Student: The target is a DUF4274 domain-containing protein from Bacillaceae: MDKQNINVLEQLLYYTDKINILSHLSKMDNPLMLHFFAANYNWNNGFDIPMAILENKTCDFGTGLLMFHYADGFRMLENPNGGTDHSLEHWGYFLNKVYHKLVNKEFKSQKISFDPGLTKVQRYKLQKINPDLPELLISQSPGVVVDIPAI

The starting minibinder is: RRLTYREKVDLLRRAVEELAELAKNAETLEAVEQFAESVERAAESGTPAAFEALFRNARYLRRVLERQR

Predicted complex (target, then binder):
């Protein structure tokens, strides 16, 4: 990834207000830039920005899977019958949206691979707790493996 | 000598307390609290996503501390 694109991401992540971030993301047509932004996003800043990434028509399946896990989707999977408080907040709304899009394959591309990186023991324990778990949520997604920059 | 997982977690918890005492403004204190939360989540879950959150929060805290002077 070139220095100009890294500088754009740094400006968006650290030096741009939310309204202008949302405007920029709505016009972004580069799935790799969306992926790298999502990977470096500070989730303490809420879910409006992640939702805008998810709704961008160039958002890749691998980016959706990354956001599911980075928003702590593992906690949702550990509690298949108990997502009460989370389902009533912005977190629960976002996770349910991205879960639905992943399971129903509502992304237009699967070109960027993301690996949740769970160990065999972690996968086994999760599948025991949640036997109806869709396997795609804990498996490496299709596409090219990319080096995600730390910004 | 190598530290155990528990010893590493305890060191991070102690660092959080020390960093909180050094925070001079609300932004820095909030960054310390976010880092502290990610330490506890990583200790609880041990997932790659939890460790990535820990690393992201550490990088953010570094940026905020550099601004605090």
């Amino acid at each position: 990834m070139d220095k100009q694109n890294i500088n754009v991401l740094e400006q968006l992540l650290y030096y741009t207000d939310k309204i202008n971030i949302l405007s920029h993301l709505s016009k972004m047509d580069n799935p790799l830039m969306l992926h790298f932004f999502a990977a470096n996003y500070n989730w303490n800043n809420g879910f409006d920005i992640p939702m805008a990434i998810l709704e961008n028509k160039t958002c890749d399946f691998g980016t959706g899977l990354l956001m599911f896990h980075y928003a702590d989707g593992f906690r949702m999977l550990e509690n298949p019958n108990g997502g009460t408080d989370h389902s009533l907040e912005h977190w629960g709304y976002f996770l349910n949206k991205v879960y639905h899009k992943l399971v129903n394959k509502e992304f237009k591309s699967q070109k960027i691979s993301f690996d949740p990186g769970l160990t065999k023991v972690q996968r086994y324990k999760l599948q025991k707790i949640n036997p109806d778990l869709p396997e795609l949520l804990i498996s490496q997604s299709p596409g090219v493996v990319v080096d995600i920059p730390a910004i | 000598r190598r530290l155990t997982y528990r010893e590493k977690v305890d060191l991070l918890r102690r660092a959080v307390e020390e960093l909180a005492e050094l925070a001079k403004n609300a932004e820095t204190l909030e960054a310390v609290e976010q880092f502290a939360e990610s330490v506890e989540r990583a200790a609880e879950s041990g997932t790659p996503a939890a460790f990535e959150a820990l690393f992201r929060n550490a990088r953010y805290l570094r940026r905020v501390l550099e601004r605090q002077r």

All structures and outcomes here come from a structural model, so they are plausible predictions that no measurement has confirmed.

The first round is Ala49→Thr, in the binder's third helix, where alanine rests against the target's His69 and Tyr70. What happens?

Tutor: It ranks far lower than the start. No reliable bound arrangement emerges, so I can only infer that a branched side chain is too bulky here.

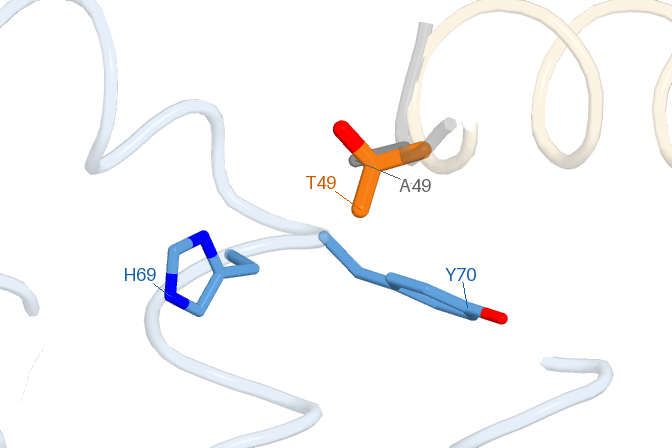
Binder change Ala49→Thr, with the old side chain gray, the new one orange, and target His69 and Tyr70 blue. In every panel, a dashed line is a polar contact in that particular model; only those that persist from model to model count as bonds in the text.

Student: What about Ala49→Val, against the same rings?

Tutor: That is also expected to hurt badly. Valine still meets both, but the binder's neighboring loop loses its hold: Gly46 on target Gln122, and Thr47 on target Phe74 and Leu118. Since polar and nonpolar replacements both suffer, size or branching is the likely problem.

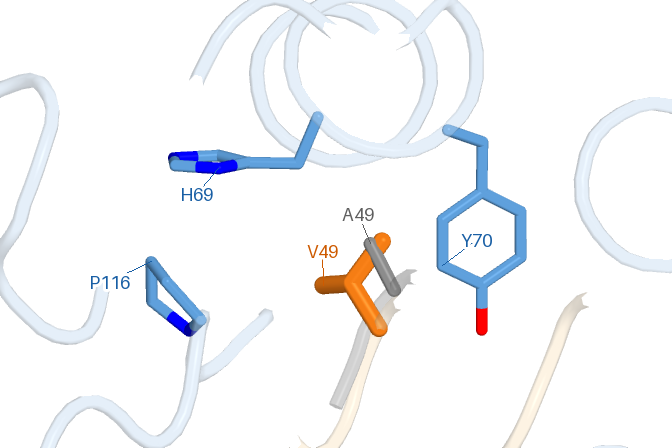
Ala49→Val beside target His69, Tyr70 and Pro116.

Student: Binder Arg59, in the same helix, touches target Ala150 and hydrogen-bonds to Asn40 and the Ile151 backbone. How does Arg59→Thr fare?

Tutor: It is computed to be strongly unfavorable, and the binder's placement becomes uncertain. Threonine is probably too short to span those partners.

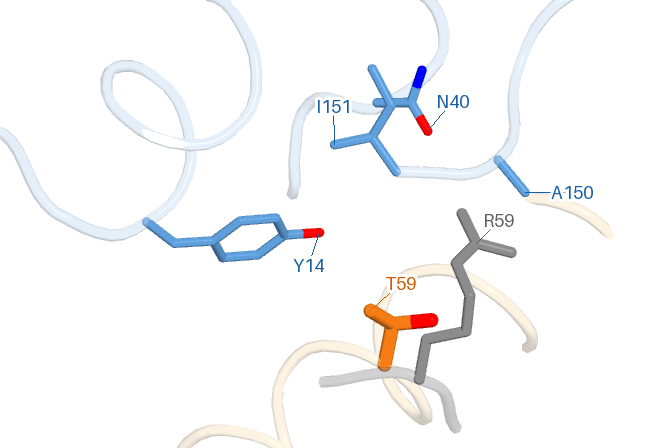
Arg59→Thr with target Tyr14, Asn40, Ala150 and Ile151.

Student: In the binder's second helix, Gln34 lies against target Asn44. What does Gln34→Ser do?

Tutor: The ranking hardly moves, so the start remains the current lead. Serine keeps the contact and adds a hydrogen bond to Asn44, which may merely replace one with water.

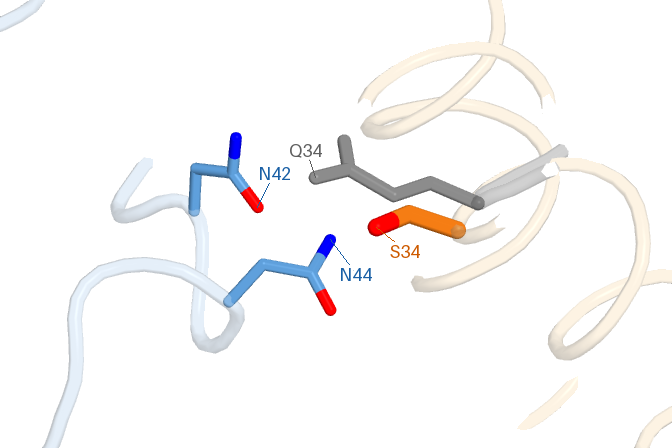
Gln34→Ser near target Asn42 and Asn44.

Student: Further along, binder Arg41 forms a salt bridge with target Asp72 and touches the like-charged Arg75. And Arg41→Tyr?

Tutor: It ranks lower. Tyrosine touches and hydrogen-bonds to Asp72, but is neutral. The charge pairing seems worth more than relief from the nearby repulsion.

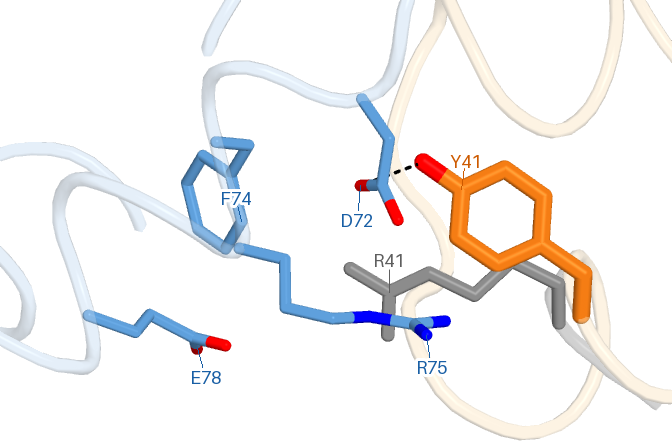
Arg41→Tyr among target Asp72, Phe74, Arg75 and Glu78.

Student: Next is Ala31→Gln/Asn57→Ser/Leu61→Phe. Binder Ala31, in the second helix, and Leu61, in the third, have no stable target partner, while Asn57 grazes target Asn42 and Asn44.

Tutor: This combination ranks higher and becomes the current lead. Ser57 hydrogen-bonds to target Asn42, Phe61 lies against target Asn44, and Gln31 just brushes it. Binder Ala53 now meets target Tyr70. Binder Arg56 trades earlier contacts for hydrogen bonds to target Asn40 and the Ile148 backbone, while binder Gln34 leaves Asn44. A closer fit to the asparagine-rich loop may explain the gain, but no single change can be credited.

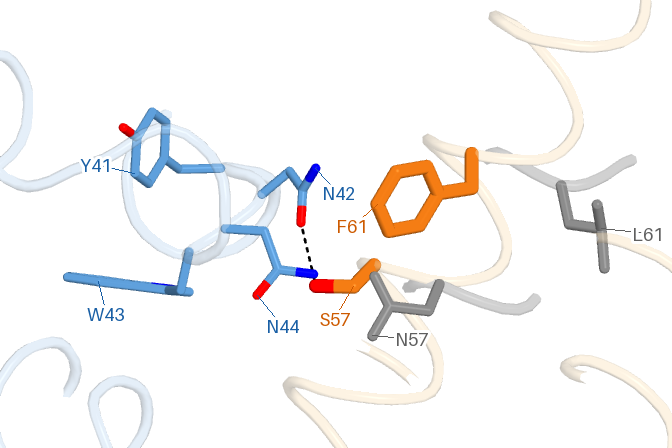
Asn57→Ser/Leu61→Phe with target Tyr41, Asn42, Trp43 and Asn44.

Student: On that design, consider Asn25→Gly/Arg56→Ser/Arg63→Lys. Asn25, in a binder loop, makes no lasting target contact. In the third helix, Arg56 hydrogen-bonds to target Asn40 and the backbone of Ile148 and Pro149, while Arg63 pairs with target Glu10 and touches Tyr14.

Tutor: Together they are expected to hurt. Lys63 keeps both partners. Ser56 reaches the target's Ala39 backbone and Asn40 but not Ile148 or Pro149, and binder Phe61 and Val64 lose their packing, although new hydrogen bonds appear elsewhere. Losing Arg56's reach is a plausible cause, but it isn't isolated.

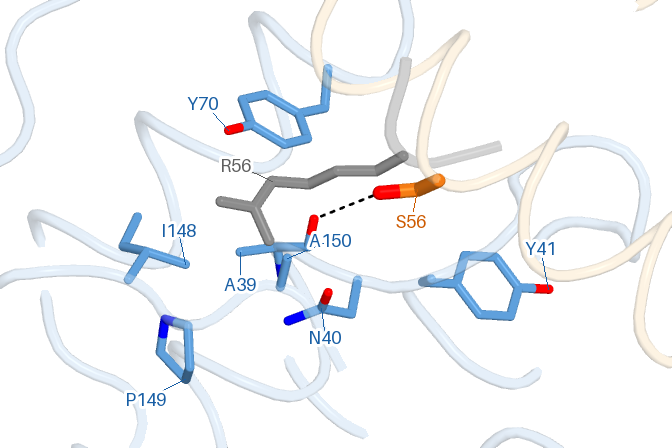
Arg56→Ser with target residues including Ala39, Asn40, Ile148 and Pro149.

Student: What about Arg41→Tyr/Ala53→Tyr/Arg63→Lys? In the current lead, Arg41 touches target Arg75, Ala53 touches target Tyr70, and Arg63 meets target Glu10 and Tyr14.

Tutor: The set is computed to be unfavorable. Tyr41 hydrogen-bonds to target Arg75, and Tyr53 to the target's Trp43 backbone while touching Trp43 and Tyr70. But Lys63 lacks the salt bridge this time, and binder Phe61 leaves target Asn44. Arg41→Tyr ranks lower alone, so it may contribute here too.

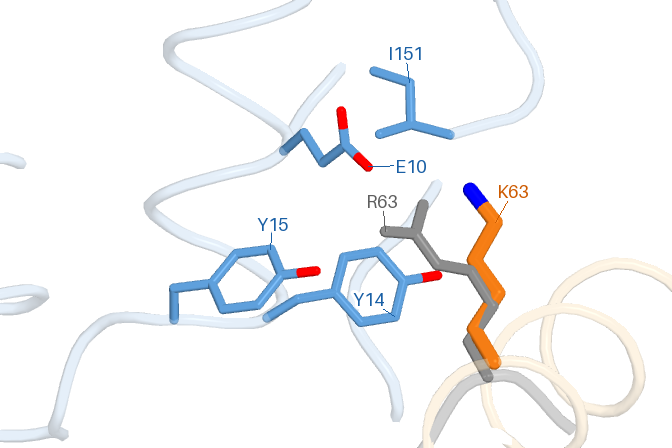
Arg63→Lys near target Glu10, Tyr14, Tyr15 and Ile151.

Student: Phe35, in the binder's second helix, only skims target Asn44. How does Phe35→Asn come out?

Tutor: It ranks far lower, with no dependable docking. That faint contact doesn't explain the drop; perhaps the ring supports the binder's own fold.

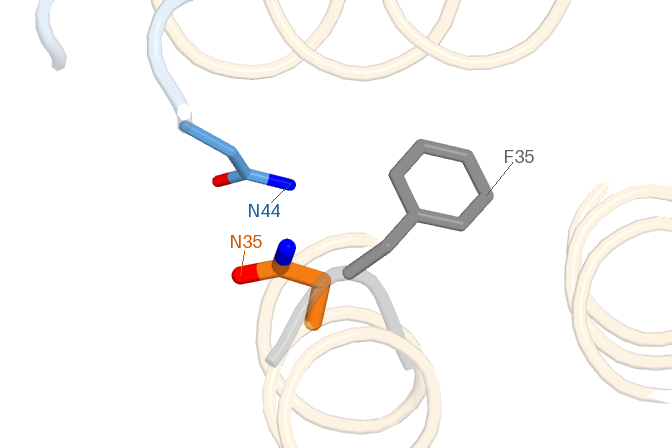
Phe35→Asn beside target Asn44.

Student: Tyr60, in the binder's third helix, sits against target Tyr14 and Asn42. What follows from Tyr60→Met?

Tutor: It is expected to hurt greatly. Methionine keeps those neighbors and also reaches target Leu13 and Tyr41. However, binder Ser57 loses its hydrogen bond to Asn42, and binder Phe61 comes off Asn44. The rigid ring may organize this patch in a way a flexible chain cannot.

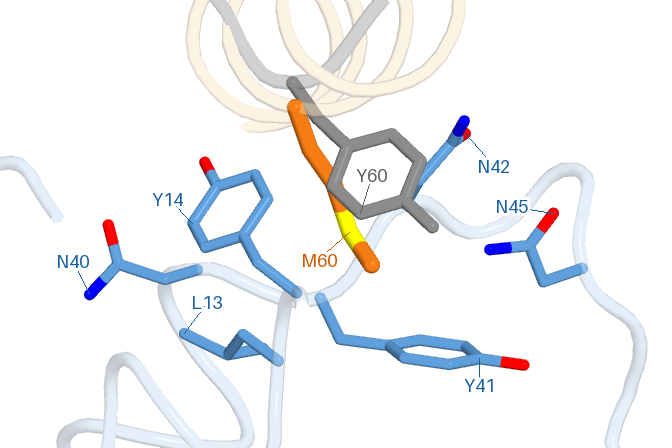
Tyr60→Met with target residues including Leu13, Tyr14, Tyr41 and Asn42.

Student: Now Ala49→Asp/Ala50→Trp/Ala53→Trp, early in that helix. Ala49 touches target His69 and Tyr70, Ala50 grazes the histidine, and Ala53 meets the tyrosine.

Tutor: This is computed to be highly unfavorable, and no trustworthy complex emerges. A charge and bulky rings probably overcrowd a close-fitting surface, though their effects can't be separated.

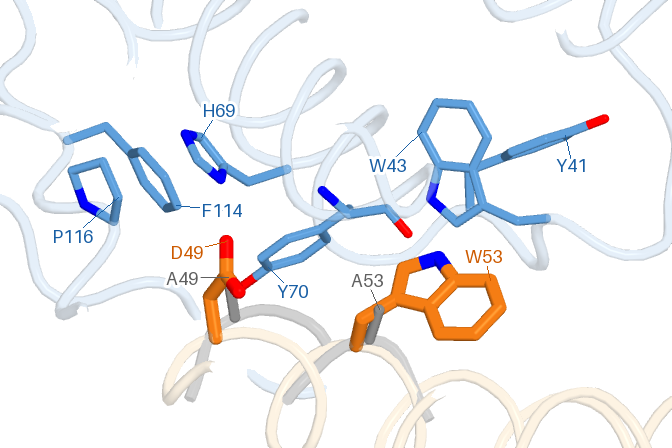
Ala49→Asp/Ala53→Trp with target residues including Trp43, His69 and Tyr70.

Student: Late in the helix, binder Val64 leans on target Tyr14. What does Val64→Phe give?

Tutor: It ranks lower. Phenylalanine finds no stable partner, and binder Arg63 loses its packing against target Glu10, although binder Tyr60 gains a hydrogen bond to the target's Leu13 backbone. The ring may not fit where valine does.

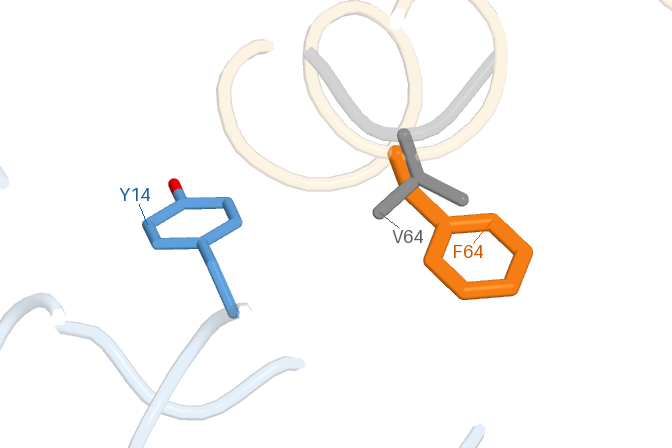
Val64→Phe beside target Tyr14.

Student: Ser38, in the binder's second helix, has no persistent target contact. And Ser38→Arg?

Tutor: It ranks far higher and is carried forward in the current lead. Arginine lies along target Asn44 and hydrogen-bonds to it, while binder Arg56 gains packing against target Asn40. The longer chain probably crosses a gap, offering both surface contact and hydrogen-bond donors to the asparagine.

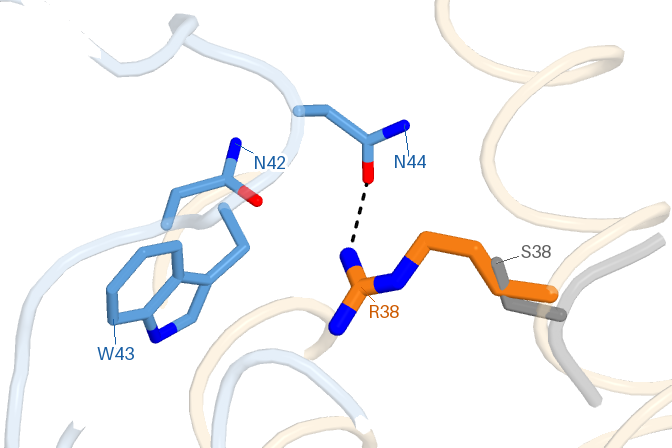
Ser38→Arg near target Asn42, Trp43 and Asn44.

Student: Pro48 opens the binder's third helix, against target Gly117. What about Pro48→Asp?

Tutor: It is computed to be about neutral and isn't kept. Aspartate only brushes Gly117, and binder Arg56 loses its hydrogen bond to the target's Ile148 backbone. Neither contact seems decisive.

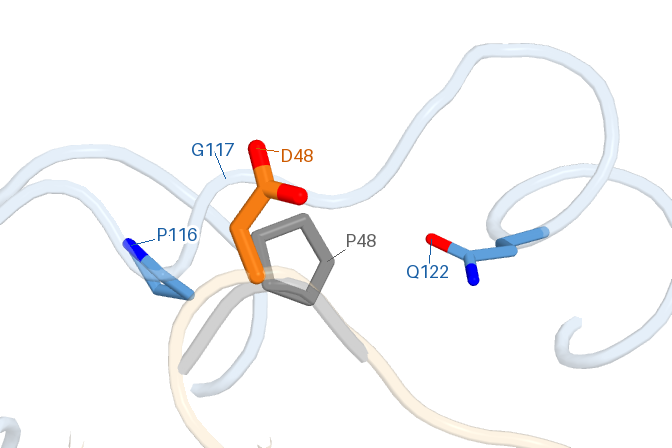
Pro48→Asp with target Pro116, Gly117 and Gln122.

Student: Binder Ser57 hydrogen-bonds to target Asn42. How does Ser57→Tyr do?

Tutor: It is expected to hurt severely, and the binder can't be placed with confidence. A spot that accepts serine or asparagine probably lacks room for a ring.

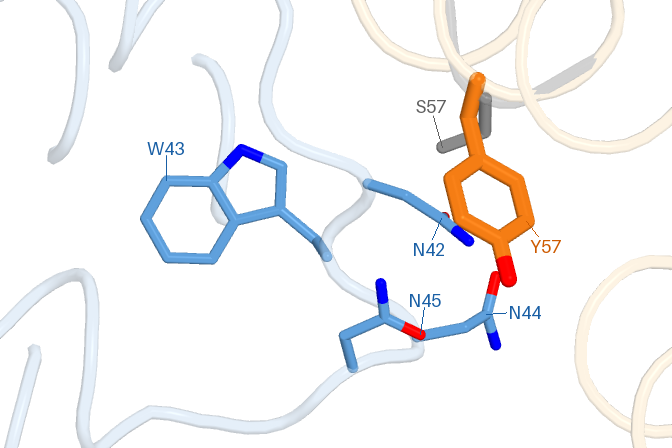
Ser57→Tyr with target Asn42, Trp43, Asn44 and Asn45.

Student: Near the binder's end, Arg67 hydrogen-bonds to the target's Tyr14 backbone and touches Tyr15. And Arg67→Met?

Tutor: It ranks about level, so arginine stays. Methionine keeps the Tyr15 contact, and a new hydrogen bond from binder Arg63 to target Tyr15 may offset the lost one.

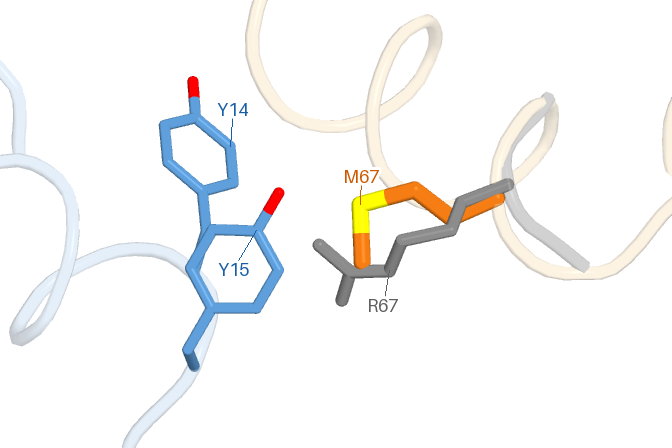
Arg67→Met beside target Tyr14 and Tyr15.

Student: Back at the proline against target Gly117, what does Pro48→Ala do?

Tutor: It is expected to make little difference, and the current lead stands. Alanine also rests on Gly117, suggesting that proline's ring isn't essential.

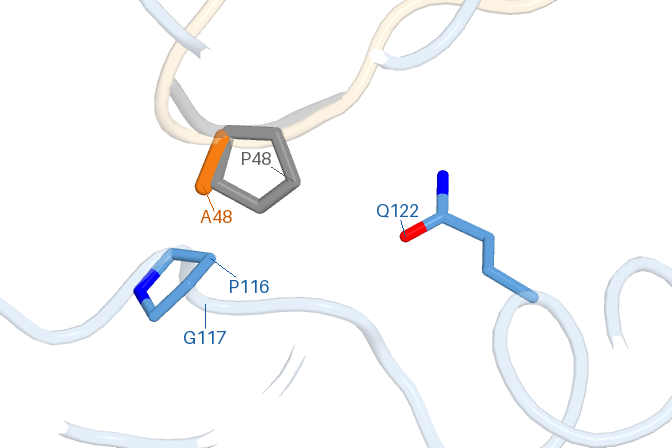
Pro48→Ala with target Pro116, Gly117 and Gln122.

Student: Which design comes out best overall?

Tutor: The one carrying Ala31→Gln/Ser38→Arg/Asn57→Ser/Leu61→Phe, which ranks far higher than the start and has a confidently predicted interface: RRLTYREKVDLLRRAVEELAELAKNAETLEQVEQFAERVERAAESGTPAAFEALFRSARYFRRVLERQR

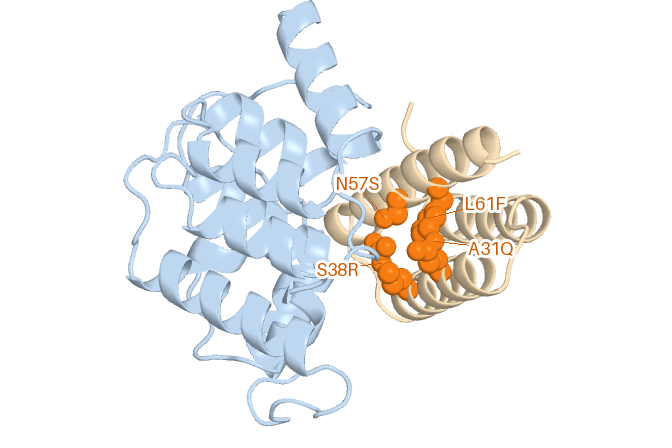
The final complex, with the target pale blue, the binder pale orange, and side chains that differ from the start as orange spheres.

Student: So what does this target want from a binder?

Tutor: The predictions favor small side chains where the binder's third helix comes close: Ala49 against target His69 and Tyr70, and Ser57 at target Asn42. Around the target's asparagine-rich loop, they favor a long hydrogen-bond donor at binder position 38, the clearest single gain, and an aromatic Tyr60, with Phe61 possibly contributing.

They also favor long, positive side chains on the binder: Arg59 reaching target Asn40 and Ile151, and Arg41 pairing with target Asp72 and Glu78. Binder Arg56, at target Asn40, and Arg63, at target Glu10, look useful too, though that evidence comes from combined changes.

Binder positions 34, 48 and 67 tolerate the replacements tried. The predictions argue against branching at 49, rings at 57 or 64, and giving up Phe35 or Tyr60, even when the replacement touches more of the target.